Designing a minibinder for Oceanobacillus Holliday junction resolvase

The target, a Holliday junction resolvase from Oceanobacillus: MQTFEIPGALPNMNKIIAASKKHHMQYSNMKKDFTALVQIHAMNLEKVESADFEIVWYCIDKRQDKDNIMAGQKFIFDGLVKAGVLKNDGWKQIGDVSHRFVIDKENPRIQVNIKEFI

The starting minibinder: MPSRRTLRRLFRRFIRKNEGRMTPRERRILDEVDEDFDDDDGDTDAYLDFMRAAKEQLRKRQQ

This is the structural model for those sequences.
Amino acid sequence: MQTFEIPGALPNMNKIIAASKKHHMQYSNMKKDFTALVQIHAMNLEKVESADFEIVWYCIDKRQDKDNIMAGQKFIFDGLVKAGVLKNDGWKQIGDVSHRFVIDKENPRIQVNIKEFI
Amino acid sequence: MPSRRTLRRLFRRFIRKNEGRMTPRERRILDEVDEDFDDDDGDTDAYLDFMRAAKEQLRKRQQ
């Protein structure tokens, strides 16, 4: 099992939609930036053929709905693909995805637990 | 606050300064991040985050 963390937060669904509606470049830049951030935080991880994933969202408060927050997983999987941890984001590579939510005002972050299949 | 273009130049300089201490995979990943630069973007905080993340990952590996 491998684990990595991304400090802070990833864009939520509302931010993704807003960037997409403003101008064609704003979403492209958002995707590029946050995918690259995940890619860097995952750059020392080993490649896996397929895995289950547990994403633990350490949130500063409860103001955002959980489904809104979970949209940020797009950048996690895109980043893992670009880092070479996953070949792609297909059904074979990505098994079950579970989400946990924890309040941690002092240290907001995302922990990703990668549970490789045999 | 420095511009995104200025921060990218600092990131590029960081890569060059440390490339002798990087694995081929680390160099490839950081080069890919640098190549994805878009001159039209006005958001500067991403490259601050990139530099912090890269420094931390290199530090962790060398321990």

All structures and binding effects here are model predictions, and experiments might show something different.

1. The starting design served as the template, the best design so far, and received L30W, A53P and L58F. Binder L30 had rested on target I40 and M43, and A53 on target I40 and H41, while L58 had no lasting contact. The edits were expected to hurt badly. No reliable complex emerged, perhaps because proline disrupted the third helix or tryptophan crowded the interface.

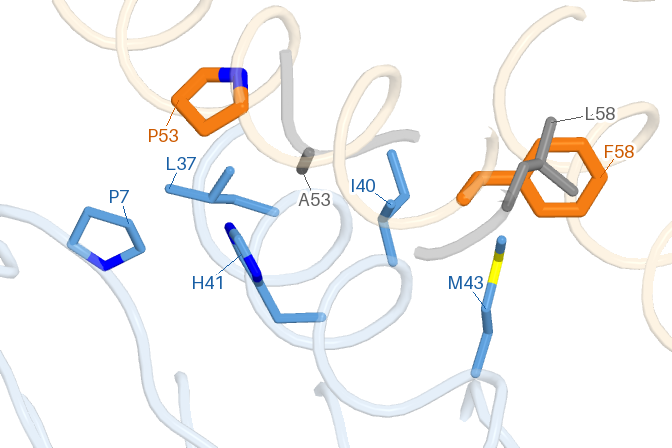
A53P and L58F near target L37, I40, H41 and M43, with the mutant laid onto the template's pose, old side chains gray, new ones orange and target residues blue. Only one of the repeated predictions is pictured each time, with dashes for its possible hydrogen bonds; some don't hold up in repeat predictions, and the text doesn't count them.

2. This mutant carried R25N, Q57M and L58F. Binder R25 had hydrogen-bonded to the target backbone at M43, L45 and A83; Q57 had touched target H41 and M43, with a backbone hydrogen bond to N44; L58 was free of steady contacts. The set was predicted to be helpful, and the mutant became the template. N25 only grazed the target and F58 found no regular partner, but M57 lay against target I40 and M43. Methionine plausibly suited that hydrophobic patch, though no edit was isolated.

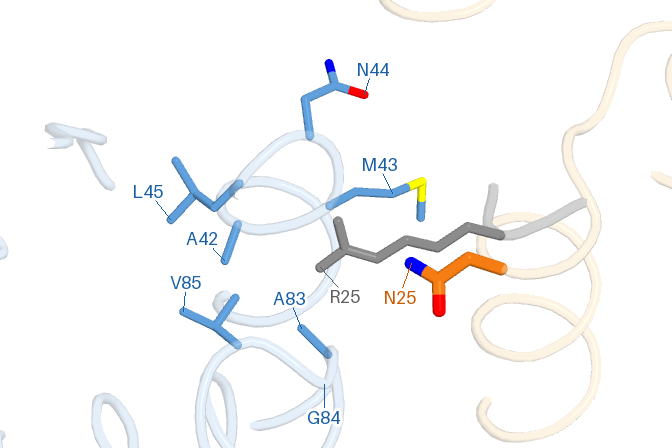
R25N beside target M43, N44, L45 and A83.

3. E26Q and I29N changed the second helix, where binder E26 had leaned on target M43, and I29 on target Q39, M43 and A83. By the model, this mutant was much less likely to bind. It had no dependable placement, so either the lost charge or the lost hydrophobic side chain could have been responsible.

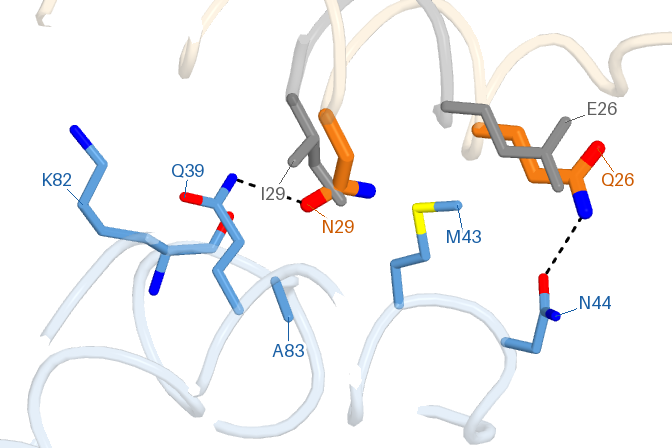
I29N and E26Q near target Q39, M43, N44 and A83.

4. I29N was paired with D41N. Binder I29 had covered target Q39, M43 and A83, while D41, in the loop, had touched target Q26 and hydrogen-bonded to target N29. The pair was expected to help greatly, and both edits entered the template. Binder N29 hydrogen-bonded to target Q39 while still touching M43, and N41 stayed against target N29. Binder N25 and E26 gained hydrogen bonds to the target's M43 backbone and N44, respectively. This polar network may explain the gain, and it cast suspicion on E26Q in mutant 3.

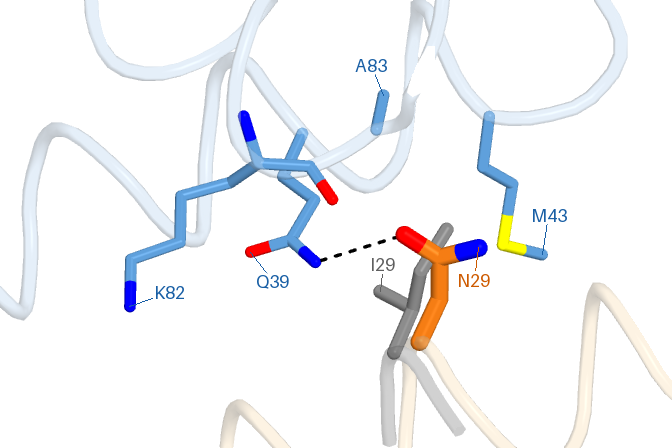
I29N among target Q39, M43, K82 and A83.

5. E26Q and D36E altered two acidic binder residues. E26 had touched target M43 and hydrogen-bonded to N44; D36 had touched target K32 and formed a salt bridge with K82. Though chemically conservative, the edits were predicted to be very harmful. The model could not settle on a complex, hinting that charge at 26 or side-chain length at 36 mattered.

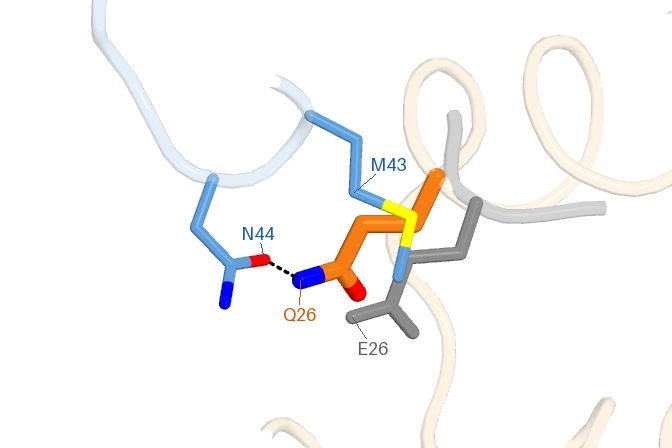
E26Q beside target M43 and N44.

6. Two serines came in with D43S and R61S. In the binder's loop, D43 had made a salt bridge with target K15, a backbone hydrogen bond to D33 and a contact with F34. Binder R61 had only brushed target N44. The model made binding far less likely. S61 still brushed N44, but S43 kept only the backbone bond, so losing the charge pair with K15 was a plausible cost.

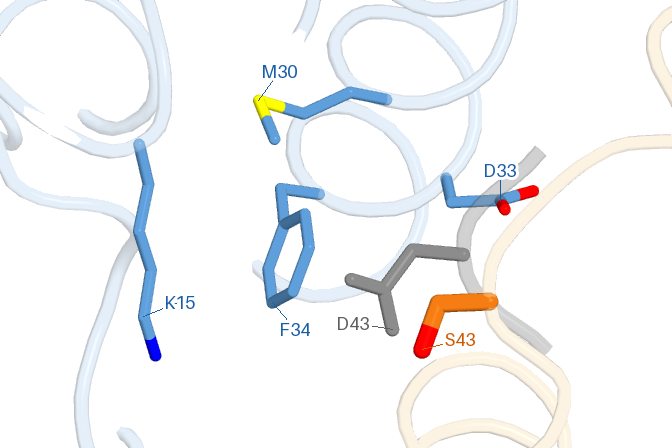
D43S with target K15, M30, D33 and F34.

7. The edits were D34A and G42S. Binder D34, in the second helix, had no regular partner, and loop residue G42 had lightly touched target N29, M30 and D33. Together they were expected to hurt severely. No trustworthy pose remained. Those faint contacts explained little, although glycine may have allowed a loop shape that serine disfavored.

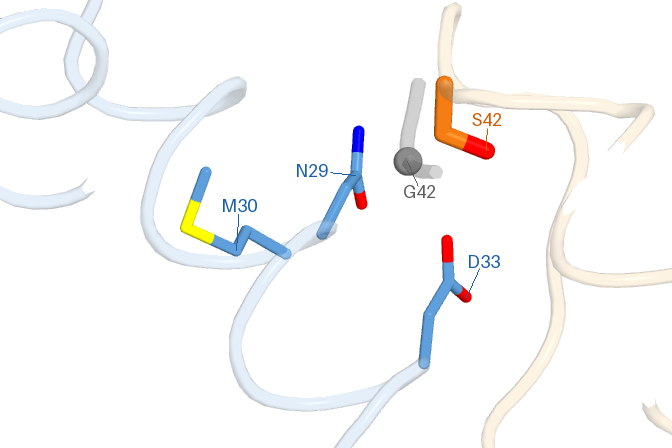
G42S near target N29, M30 and D33.

8. D43Y and F50W introduced larger aromatics. Binder D43 had engaged target K15, D33 and F34, and F50, in the third helix, had sat on target A36, L37 and I40. This mutant was less likely to bind, by the model. W50 covered the same three residues. Y43 kept the backbone bond and lay against target N29, M30 and F34, but that packing may not have repaid the missing salt bridge.

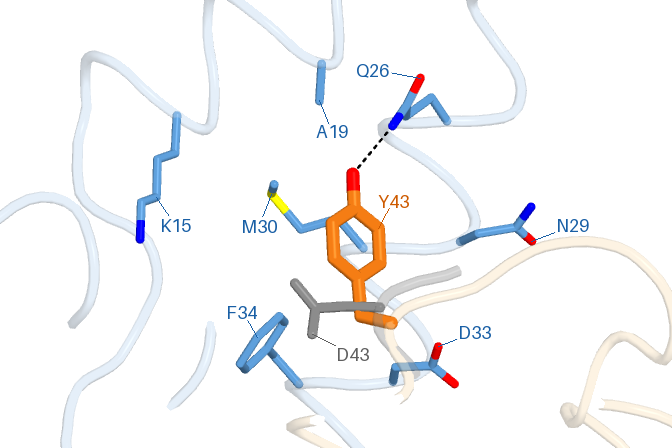
D43Y among target K15, N29, M30, D33 and F34.

9. L10R, E26Q and R61S came together. Binder L10, in the first helix, had no steady contact, E26 had engaged target M43 and N44, and R61 had skimmed N44. The prediction was for serious harm. R10 found no partner and S61 still skimmed N44, while Q26 kept its hydrogen bond to N44 but left M43. E26Q was again a suspect, though arginine at 10 could also have disturbed the binder's own fold.

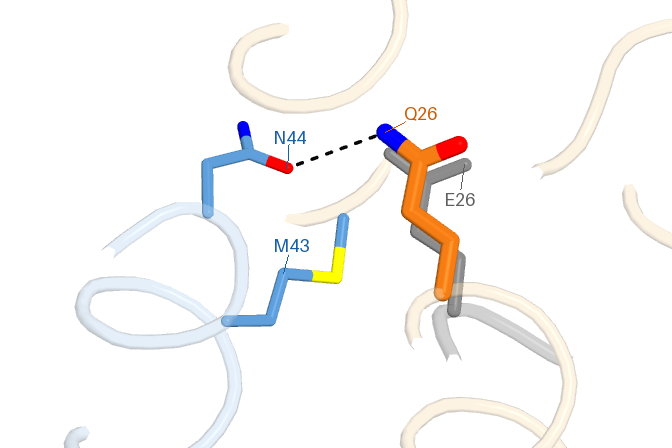
E26Q next to target M43 and N44.

10. This mutant combined R13E, E26Q and F50K. Binder R13 had no persistent target contact, E26 had met target M43 and N44, and F50 had covered target A36, L37 and I40. The combination was expected to hurt a great deal. E13 stayed unengaged, and Q26 kept both partners. K50 left L37 and formed a salt bridge with target D33, which lost its bridge to binder R4. Lysine may thus have given up aromatic packing merely to replace an existing charge pair.

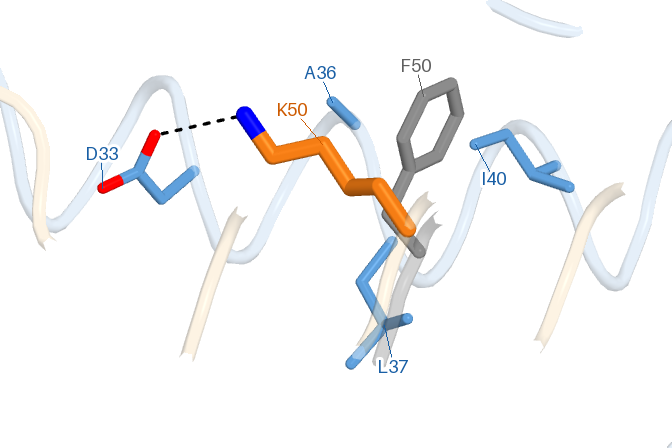
F50K with target D33, A36, L37 and I40.

11. Y47L, D49A and F58L all fell in the binder's third helix. Y47 had grazed target D33, D49 had rested on L37, and F58 had grazed M43. These edits were predicted to be harmful. A49 still touched L37, but neither leucine held a contact, and binder A54 and M57 came off target I40. The aromatics may have helped position this helix.

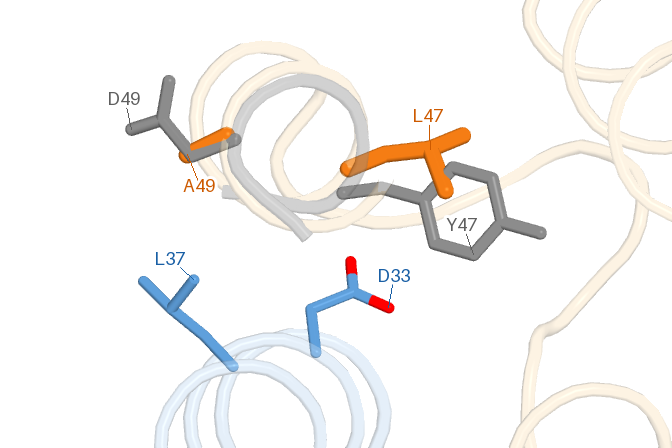
D49A and Y47L near target D33 and L37.

12. D36E was joined with F50K. Binder D36 had contacted target K32 and K82, and F50 the A36, L37 and I40 patch. Binding became much less likely, by the model. E36 kept the K82 salt bridge but not the K32 contact. K50 stayed on the patch and bridged to target D33, while the bridges from binder R4 to D33 and binder D43 to K15 vanished. One new charge pair apparently could not cover these losses.

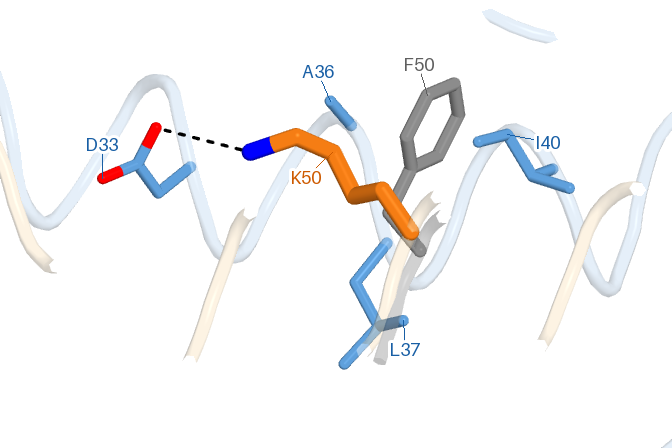
F50K against target D33, A36, L37 and I40.

13. The edits were F37N, G42Q and A53L. In the binder's loop, F37 had brushed target D33, and G42 target N29, M30 and D33; on the third helix, A53 had sat against target I40 and H41. Great harm was predicted. The model found no convincing arrangement, possibly because 42 and 53 needed small residues, or because F37 supported the binder's fold.

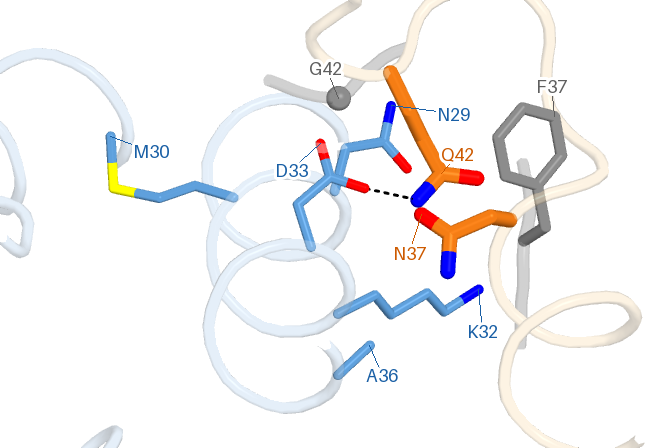
G42Q and F37N near target N29, M30, D33 and A36.

14. R59A and R61S removed two arginines near the binder's C-terminus. R59 had no stable partner, and R61 had just reached target N44. The pair was expected to hurt considerably. Neither replacement held a contact, and far away the salt bridge from binder D43 to target K15 disappeared. Local contacts did not explain this; altered overall charge or helix stability might.

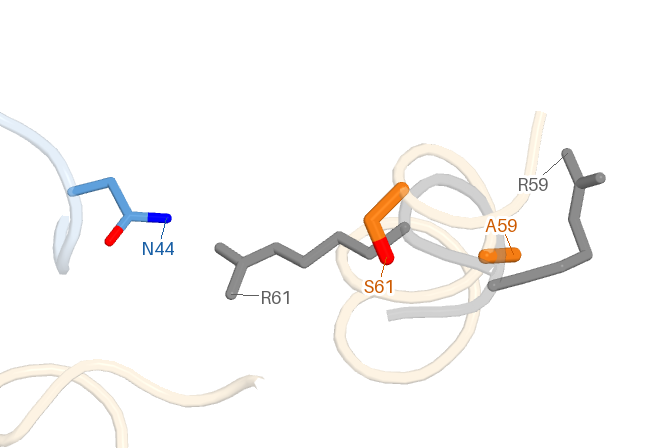
R61S and R59A near target N44.

15. F50K and R61S replaced the binder ring lying on target A36, L37 and I40 and the arginine skirting target N44. The model rated this mutant far less likely to bind. K50 touched the same patch and paired with target D33, and S61 remained marginal. Lysine's slender chain was probably a poor substitute for the ring, though R61S had also accompanied other large declines.

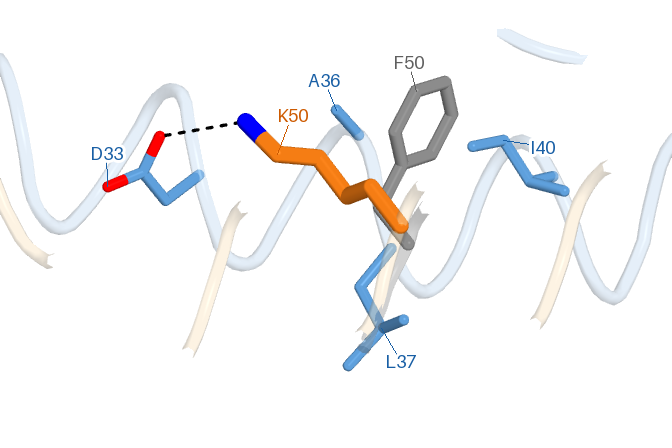
F50K beside target D33, A36, L37 and I40.

16. This mutant carried E32R and F50L. Binder E32 had hydrogen-bonded to target Q39 and formed a salt bridge with K82, while F50 had lain on target A36, L37 and I40. The edits were expected to hurt. L50 kept all three contacts, although binder A53 and A54 slipped off I40. R32 hydrogen-bonded to the K82 backbone but put two positive charges close together, a likely penalty.

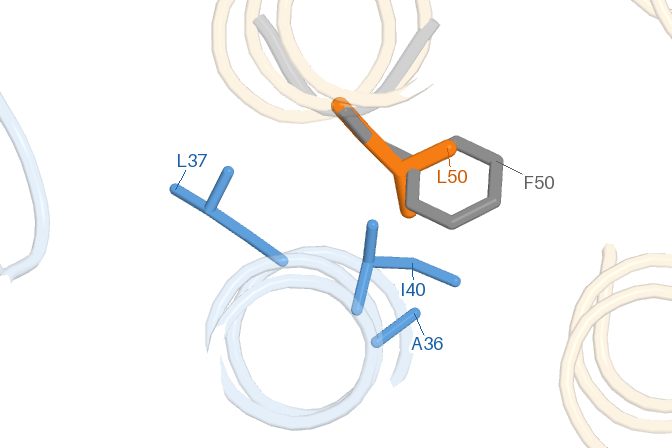
F50L against target A36, L37 and I40.

17. G42S was combined with F50K. Binder G42 had skimmed target N29, M30 and D33, and F50 had covered target A36, L37 and I40. The pair was predicted to be highly harmful. S42 brushed only N29 and D33. K50 left A36 and again took over the D33 salt bridge from binder R4. Both a stiffer loop and poorer hydrophobic cover could have contributed.

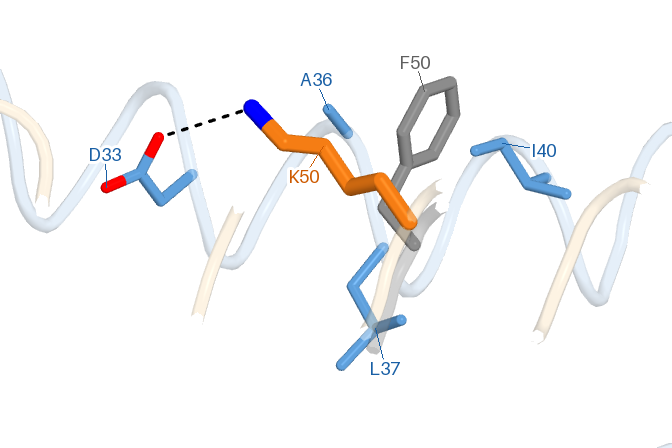
F50K near target D33, A36, L37 and I40.

18. N29Y, E32V and Y47E were made together. Binder N29 and E32 had both hydrogen-bonded to target Q39, with N29 also touching M43 and E32 bridging to K82; Y47 had grazed target D33. By the model, binding was far less likely. No credible complex was left, perhaps because both of those partners of Q39 were replaced and a new negative charge was placed near D33.

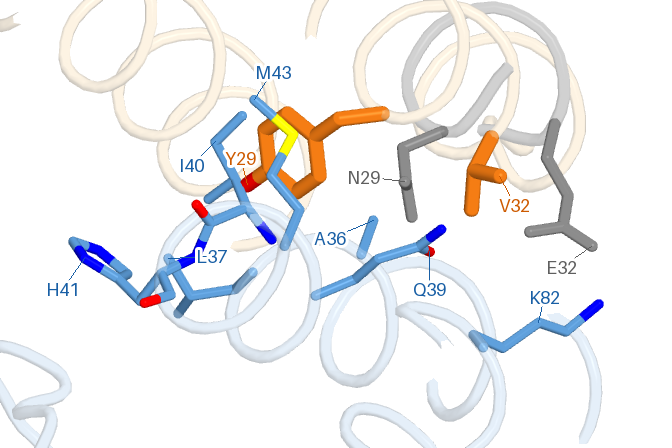
N29Y and E32V near target Q39, I40, M43 and K82, with the mutant laid onto the template's pose.

The best design was mutant 4, which carried R25N, I29N, D41N, Q57M and L58F. It had a confidently modelled interface and was predicted to be much more likely to bind than the start.

Its sequence: MPSRRTLRRLFRRFIRKNEGRMTPNERRNLDEVDEDFDDDNGDTDAYLDFMRAAKEMFRKRQQ

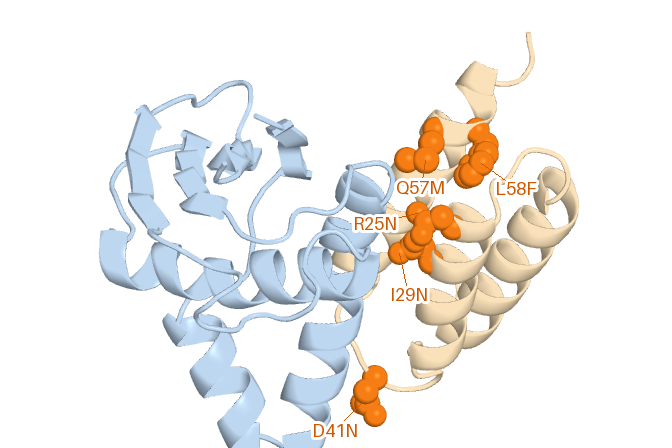
The whole final complex, with the target pale blue, the binder pale orange and side chains that differ from the start as orange spheres.

For this target, the predictions favored hydrophobic cover over its A36, L37, I40 and M43, supplied by binder V33, F50 and M57, with small alanines at 46, 53 and 54. Around that patch they favored matched polar groups: asparagines at binder 25 and 29 for the target's M43 backbone and Q39, and glutamate at 26 for N44. They also favored complementary charges, with binder E32 and D36 facing target K82, D43 facing K15, and R4 facing D33. The preferred loop had asparagine at 41 and glycine at 42.

The predictions argued against lysine at binder 50, glutamine at 26, a positive charge beside target K82, loss of the acid at binder 43, and proline or extra bulk at 53. They also favored keeping R61, despite its faint contact. Because every mutant combined edits, each of these single-position preferences remained an inference.